Researcher: The target is a bacterial mitomycin resistance protein: MNPAKVDRKHLLHLTDLPNVGPACEKDLQRIGIRVAAQLRGRDAYDMYAQLCLRTGVLHDPCVIDVFLSITRFMQGEAPRPWWAFSAERKATLASEAPLSLG

The starting minibinder is: GDAELRRILRSEVRFAIRELFRLDRKYREEGPEGFTEADRRRTAQAPTNIRIALELLAIPHGSEHRDAIVAALRAMRRKRAAR

Predicted structure:
């Protein structure tokens, strides 16, 4: 749904979430998400990785941005367009380092 | 504890995603001729590394499993570094 039209009190379908269309709804269902409440406590990068494993495809990075937008919305943040998350995604991925050997 | 361990596992997933994006970009820019044997091994192993991290994140666990999980993560990182 267009983020400007999202109503937090009326989340009946996955497509009521910000940035979620029919294709994204199918992707969410592929990773075991059938209702908005199941997004609570989920991590957008884990969801992206799980989708890639389930489909055998390395999806477009903007899929992470959509997953960031919906997980943040379910945490209480205002609905925002997915492209508002691209800079955060790039910074987060750029900062990753191997596990330190102690 | 358990929250720290989950943070480490999520960091492993993000690191694997970063590496897949790097390798995908390298393949598009340099073609198959630019891909080393190490690049091919990293690409082939990334799905397994992701699967292990996600499976560990799905396990309900107490503190007694923490050392074994950390050891497994360290072994995965050493294997990546040796390639």
């Amino acid at each position: 749904m267009n983020p400007a039209k999202v109503d937090r009190k009326h989340l009946l379908h996955l497509t009521d979430l910000p940035n979620v269309g029919p294709a994204c709804e199918k992707d969410l269902q592929r990773i075991g998400i059938r209702v908005a409440a199941q997004l609570r406590g989920r991590d957008a990068y884990d969801m992206y990785a799980q989708l890639c494993l389930r489909t055998g495809v390395l999806h477009d990075p903007c899929v992470i941005d959509v997953f960031l937008s919906i997980t943040r919305f379910m945490q209480g943040e205002a609905p925002r367009p997915w492209w508002a998350f691209s800079a955060e995604r790039k910074a987060t991925l750029a900062s990753e380092a191997p596990l330190s050997l102690g | 504890g358990d929250a720290e361990l989950r943070r480490i596992l999520r960091s492993e997933v993000r690191f694997a995603i970063r590496e897949l994006f790097r390798l995908d970009r390298k393949y598009r820019e340099e073609g198959p001729e630019g891909f080393t044997e190490a690049d091919r091994r990293r690409t082939a192993q990334a799905p397994t590394n992701i699967r292990i991290a996600l499976e560990l994140l799905a396990i309900p666990h107490g503190s007694e499993h923490r050392d074994a999980i950390v050891a497994a993560l360290r072994a995965m990182r050493r294997k990546r570094a040796a390639r």

How does it sit?

Modeller: Every structure and binding change here is computed, with no measurement to confirm it. Binder helix 1 lays I17 and F21 against a hydrophobic patch around target Y48 and L93, while binder S11, R14 and R18 engage target E96. Helix 2 covers target A49 and L53, and helix 3 reaches the target's tail at L99 and L101.

Researcher: How would you describe the impact of E12→Y with F15→H?

Modeller: Negligible, the prediction suggests, so the start remains the current lead. On helix 1, tyrosine rests against target L99, which glutamate only grazed. Histidine keeps phenylalanine's contacts with target A97 and P98 but loses E96. Gain and loss may cancel.

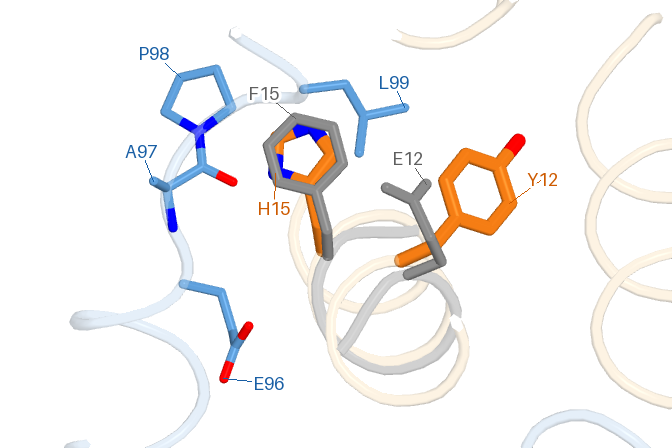
E12→Y and F15→H beside target E96 to L99, with old side chains gray, new ones orange and target residues blue. Each close-up shows one of several predicted models, with close polar atoms joined by dashes; only those that persist from model to model count as bonds in the text.

Researcher: What happens to affinity with F15→I?

Modeller: Predicted affinity rises, and this mutant becomes the current lead. Isoleucine touches the same target residues, E96, A97 and P98, while binder I8 gains target L101, and binder S11 gains target L99 and a hydrogen bond to the A97 backbone. A smaller aliphatic side chain may let the tail settle closer.

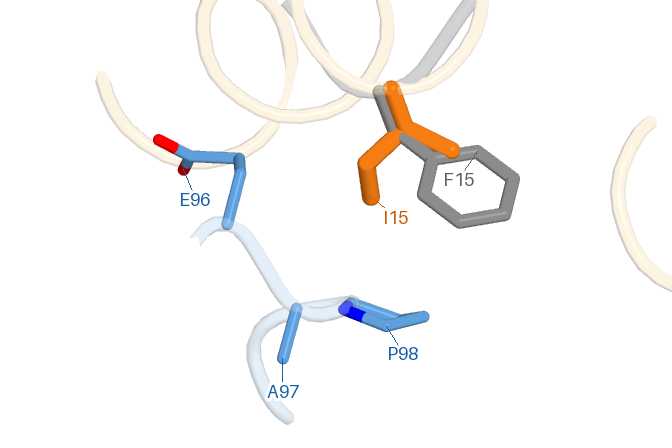
F15→I beside target E96, A97 and P98.

Researcher: Does L73→V strengthen, weaken or preserve binding?

Modeller: Strengthens it, by this prediction, and the edit is kept. Both residues meet target L101 from helix 3, but binder V70 and R77 now join in, and R77 also reaches target P98. The shorter valine may make room for them, though binder R14 loses a salt bridge to target D43 and binder I15 leaves target A97.

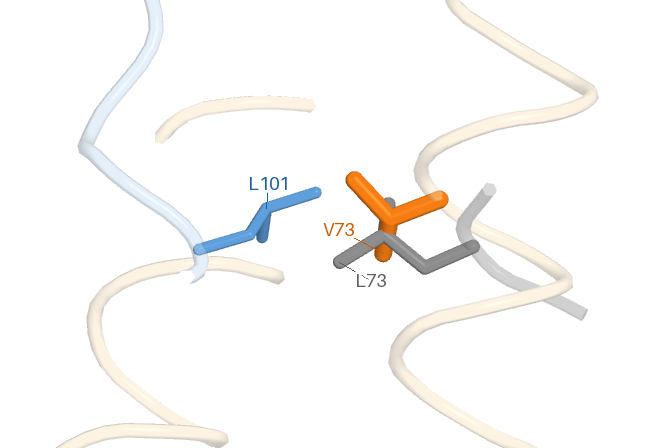
L73→V beside target L101.

Researcher: Would L20→W with K79→R make a stronger or weaker candidate?

Modeller: Neither; it is modelled as equivalent, and the current lead stays. On helix 1, tryptophan retains target L58 and adds C52, while binder R10 loses its hydrogen bond to target G41. The extra bulk brings no evident benefit. Neither residue at binder position 79 makes lasting contact.

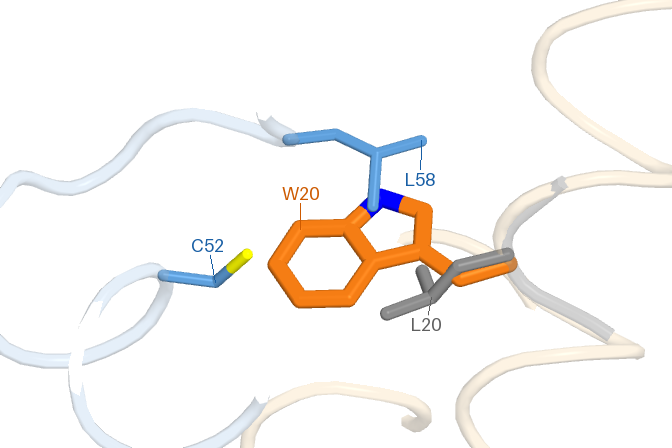
L20→W beside target C52 and L58.

Researcher: After P47→T and R83→Q, does the binder attach better?

Modeller: Yes, it is predicted to, and both edits carry forward. Threonine, like proline, only brushes target L53, and the binder's last residue stays free of the target. Binder R51 gains target L53, while binder I17 loses target A49. Replacing proline may relax helix 2, but neither edit can be credited separately.

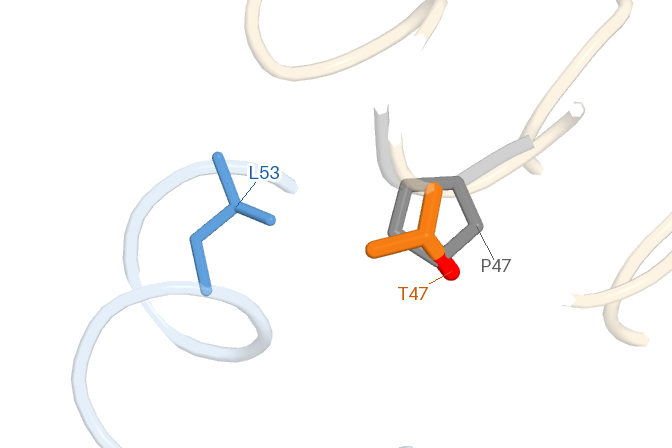
P47→T beside target L53.

Researcher: What is the impact of R14→E with R18→L?

Modeller: Strongly negative, the prediction says, so both are dropped. On helix 1, R14 formed a salt bridge with target E96, and R18 hydrogen-bonded to the backbone of target L93 and E96. The mutant cannot be placed reliably, but glutamate would plausibly repel E96, and leucine's side chain cannot donate hydrogen bonds.

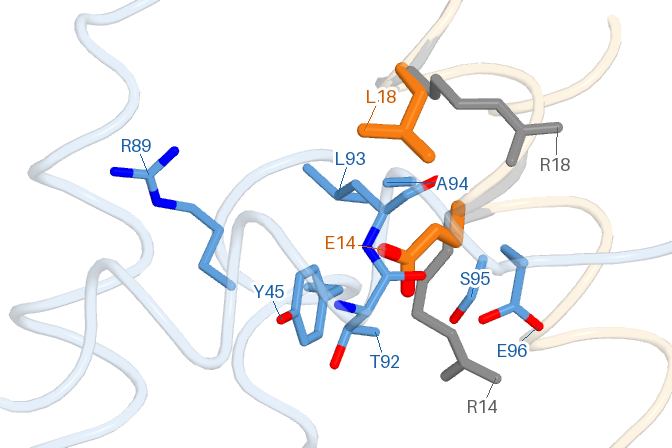
R14→E and R18→L, laid onto the earlier design's pose, near target Y45, L93 and E96.

Researcher: What happens to affinity with R18→H alone?

Modeller: Computed affinity falls, so arginine stays. Histidine touches target L93 and A97 but makes neither backbone hydrogen bond, probably because it is too short. Binder I8 and S11 also lose contacts with the target's tail.

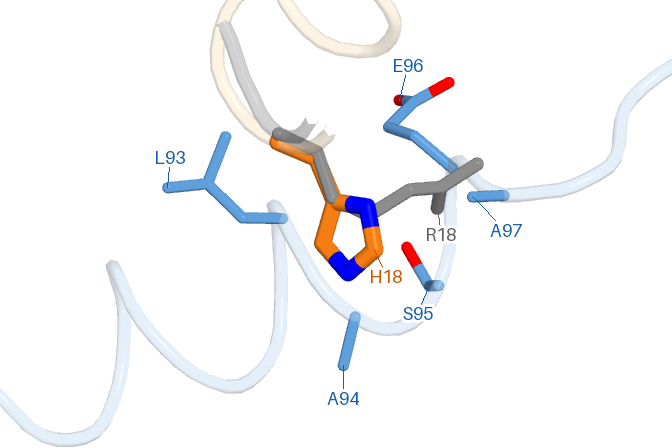
R18→H beside target L93 to A97.

Researcher: What is your best estimate for I50→F?

Modeller: It preserves predicted binding and is not adopted. From helix 2, both side chains lie against target A49 and L53. The ring finds no new partner, so isoleucine appears sufficient.

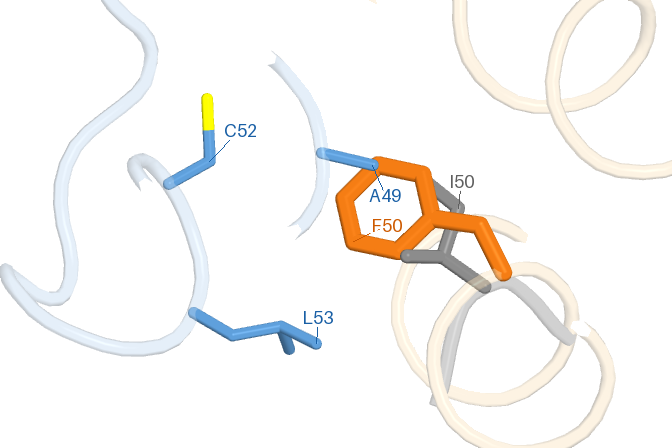
I50→F beside target A49, C52 and L53.

Researcher: Would the L54→D mutant be stronger or weaker?

Modeller: Neither, as modelled, and leucine remains. On helix 2, leucine touches target D46, A49 and Q50; aspartate hydrogen-bonds to Q50 and touches L53. That polar bond may offset the lost packing.

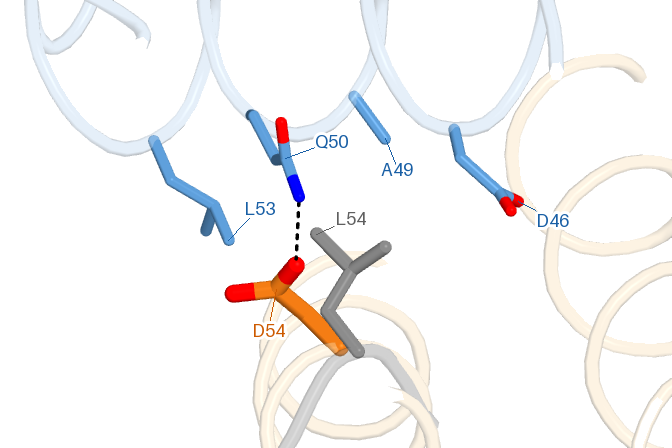
L54→D beside target D46, A49, Q50 and L53.

Researcher: Does the binder attach better after R14→F?

Modeller: No, it is expected to attach far less well, and the edit is discarded. Phenylalanine still meets target Y45 and E96 and adds T92, but cannot form the E96 salt bridge. Binder R10 and I15 also lose their links to target G41 and E96, respectively. Packing apparently cannot replace the positive charge.

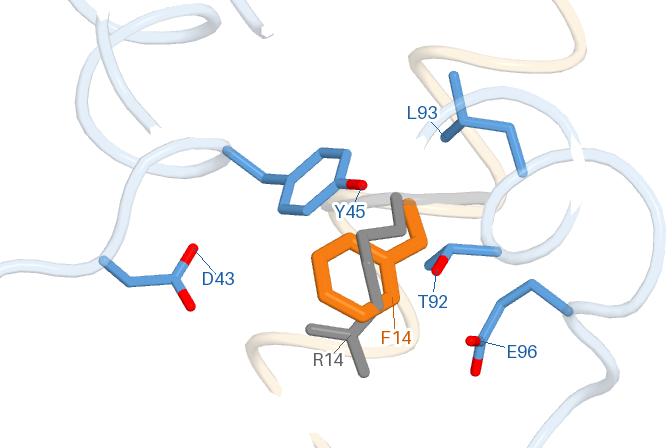
R14→F beside target Y45, T92 and E96.

Researcher: How would N49→D affect binding?

Modeller: Negligibly, by prediction, leaving the current lead unchanged. Neither residue at this helix 2 position steadily touches the target, so the added charge probably has nothing to act on.

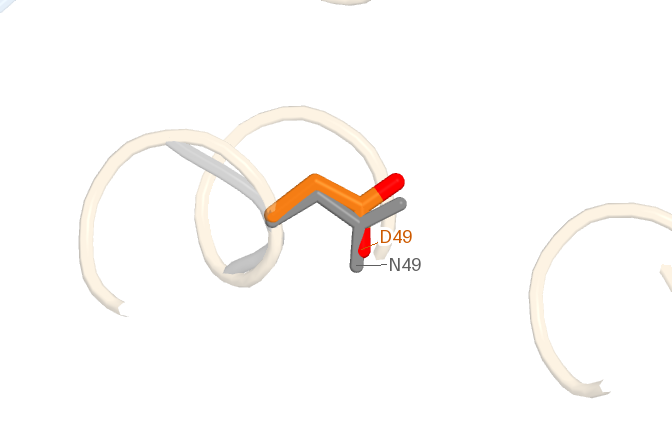
N49→D, with no target residue close enough to draw.

Researcher: What happens to affinity with R10→H and D24→M?

Modeller: Modelled affinity holds steady, and neither helix 1 edit is kept. Histidine trades the salt bridge with target D46 for a hydrogen bond and loses the G41 backbone bond. Methionine touches target L58 as aspartate did. Binder R14 gains a salt bridge to target D43, perhaps compensating, while binder R51 and R66 lose contacts.

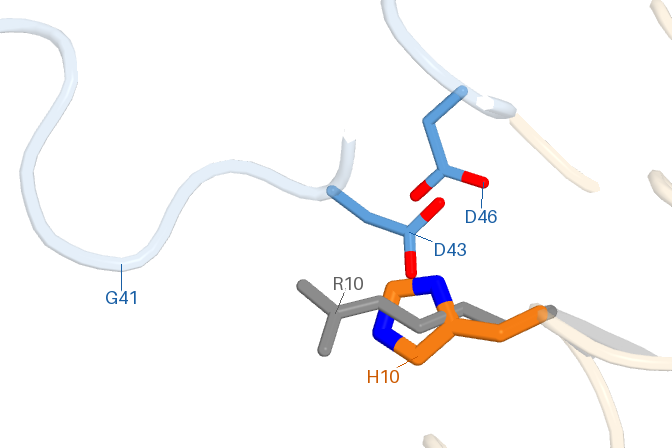
R10→H beside target G41, D43 and D46.

Researcher: Does I15→V with N49→D strengthen, weaken or preserve binding?

Modeller: Preserves it, by this computed estimate, so the current lead stands. Valine keeps target E96 and P98 and adds A97, while aspartate again makes no lasting contact. Binder R7 gains target L99, but binder R51, R66 and R77 each lose a contact. A smaller branched residue seems adequate.

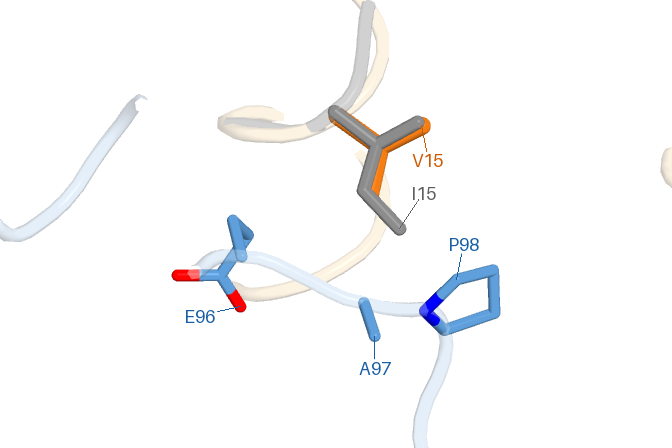
I15→V beside target E96, A97 and P98.

Researcher: Would I15→L with L57→Q be stronger or weaker?

Modeller: It is predicted to be equivalent, and neither edit carries forward. Leucine also adds target A97 to isoleucine's contacts. On helix 2, glutamine hydrogen-bonds to target D46, which L57 scarcely reached, and binder R18 gains a bond to the target A94 backbone. Such bonds may merely replace ones made with water.

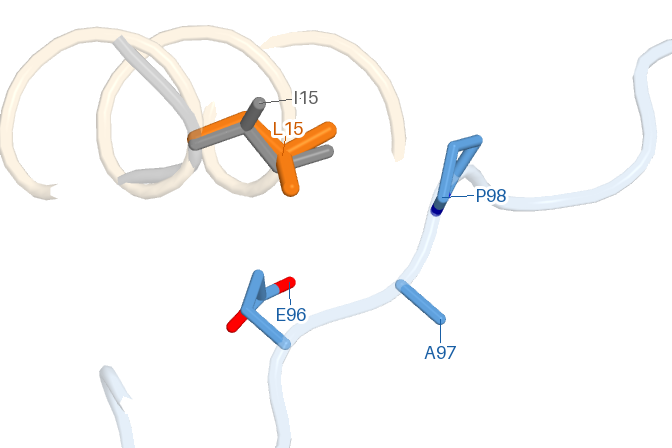
I15→L beside target E96, A97 and P98.

Researcher: After R10→Q, does the binder attach better?

Modeller: No, about as before in the model, so R10 is retained. Glutamine stays against target D43 and hydrogen-bonds to D46, giving up the salt bridge and the G41 backbone bond. As with histidine, a polar partner for D46 seems enough.

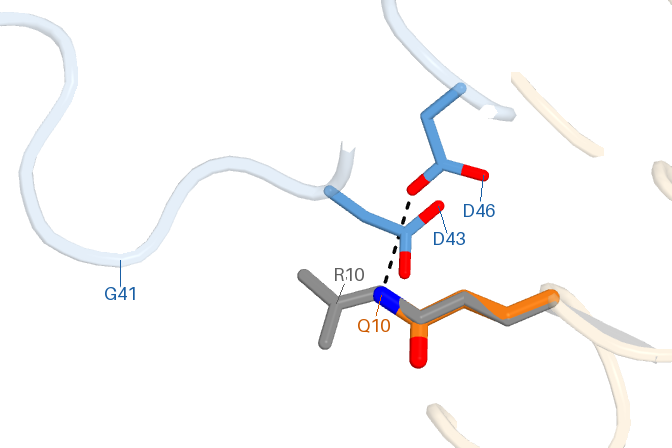
R10→Q beside target G41, D43 and D46.

Researcher: How would you describe the impact of R77→W?

Modeller: Negative, according to the prediction, and it is not kept. From helix 3, arginine touched target P98 and L101 and hydrogen-bonded to the L99 backbone. Tryptophan lies along target L99, S100 and L101 without that bond, and binder R66 and V73 lose hold of L101. The bulky ring may displace the tail.

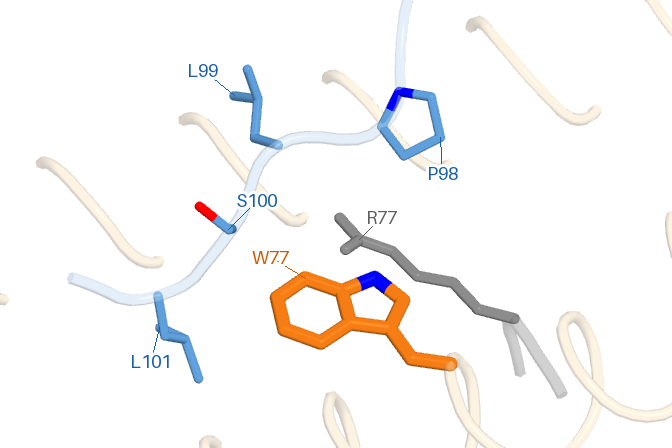
R77→W beside target P98 to L101.

Researcher: What happens to affinity with D24→M alone?

Modeller: Predicted affinity holds steady, and aspartate stays. Either side chain rests on target L58, so making this contact more hydrophobic seems to add little.

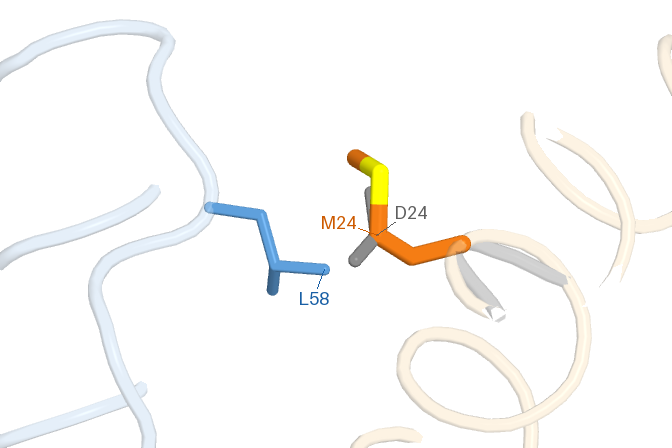
D24→M beside target L58.

Researcher: Which design ranks best overall?

Modeller: The one carrying F15→I, L73→V, P47→T and R83→Q, predicted to bind far better than the start, with a confidently modelled interface: GDAELRRILRSEVRIAIRELFRLDRKYREEGPEGFTEADRRRTAQATTNIRIALELLAIPHGSEHRDAIVAAVRAMRRKRAAQ

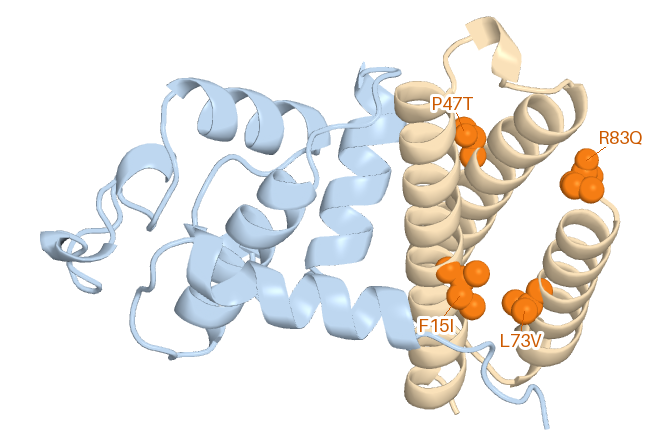
The final complex, with the target pale blue, the binder pale orange and side chains that differ from the start as orange spheres.

Researcher: What does this target want from a binder?

Modeller: The predictions favor arginine at binder positions 14, 18 and 77: the first pairs with target E96, and the others hydrogen-bond to the target backbone at L93, E96 and L99. Along the target's tail they favor modest aliphatic residues, with isoleucine at binder position 15, where valine and leucine also seem tolerated, and valine at 73. T47 and Q83 are supported only as a pair.

Binder I17 and F21 cover the hydrophobic patch, though neither is varied here. Binder positions 10, 20, 24, 49, 50 and 54 accept the alternatives tried without predicted gain. The predictions argue against removing the positive charge at 14, shortening the hydrogen-bond donor at 18, or placing a bulky aromatic at 77.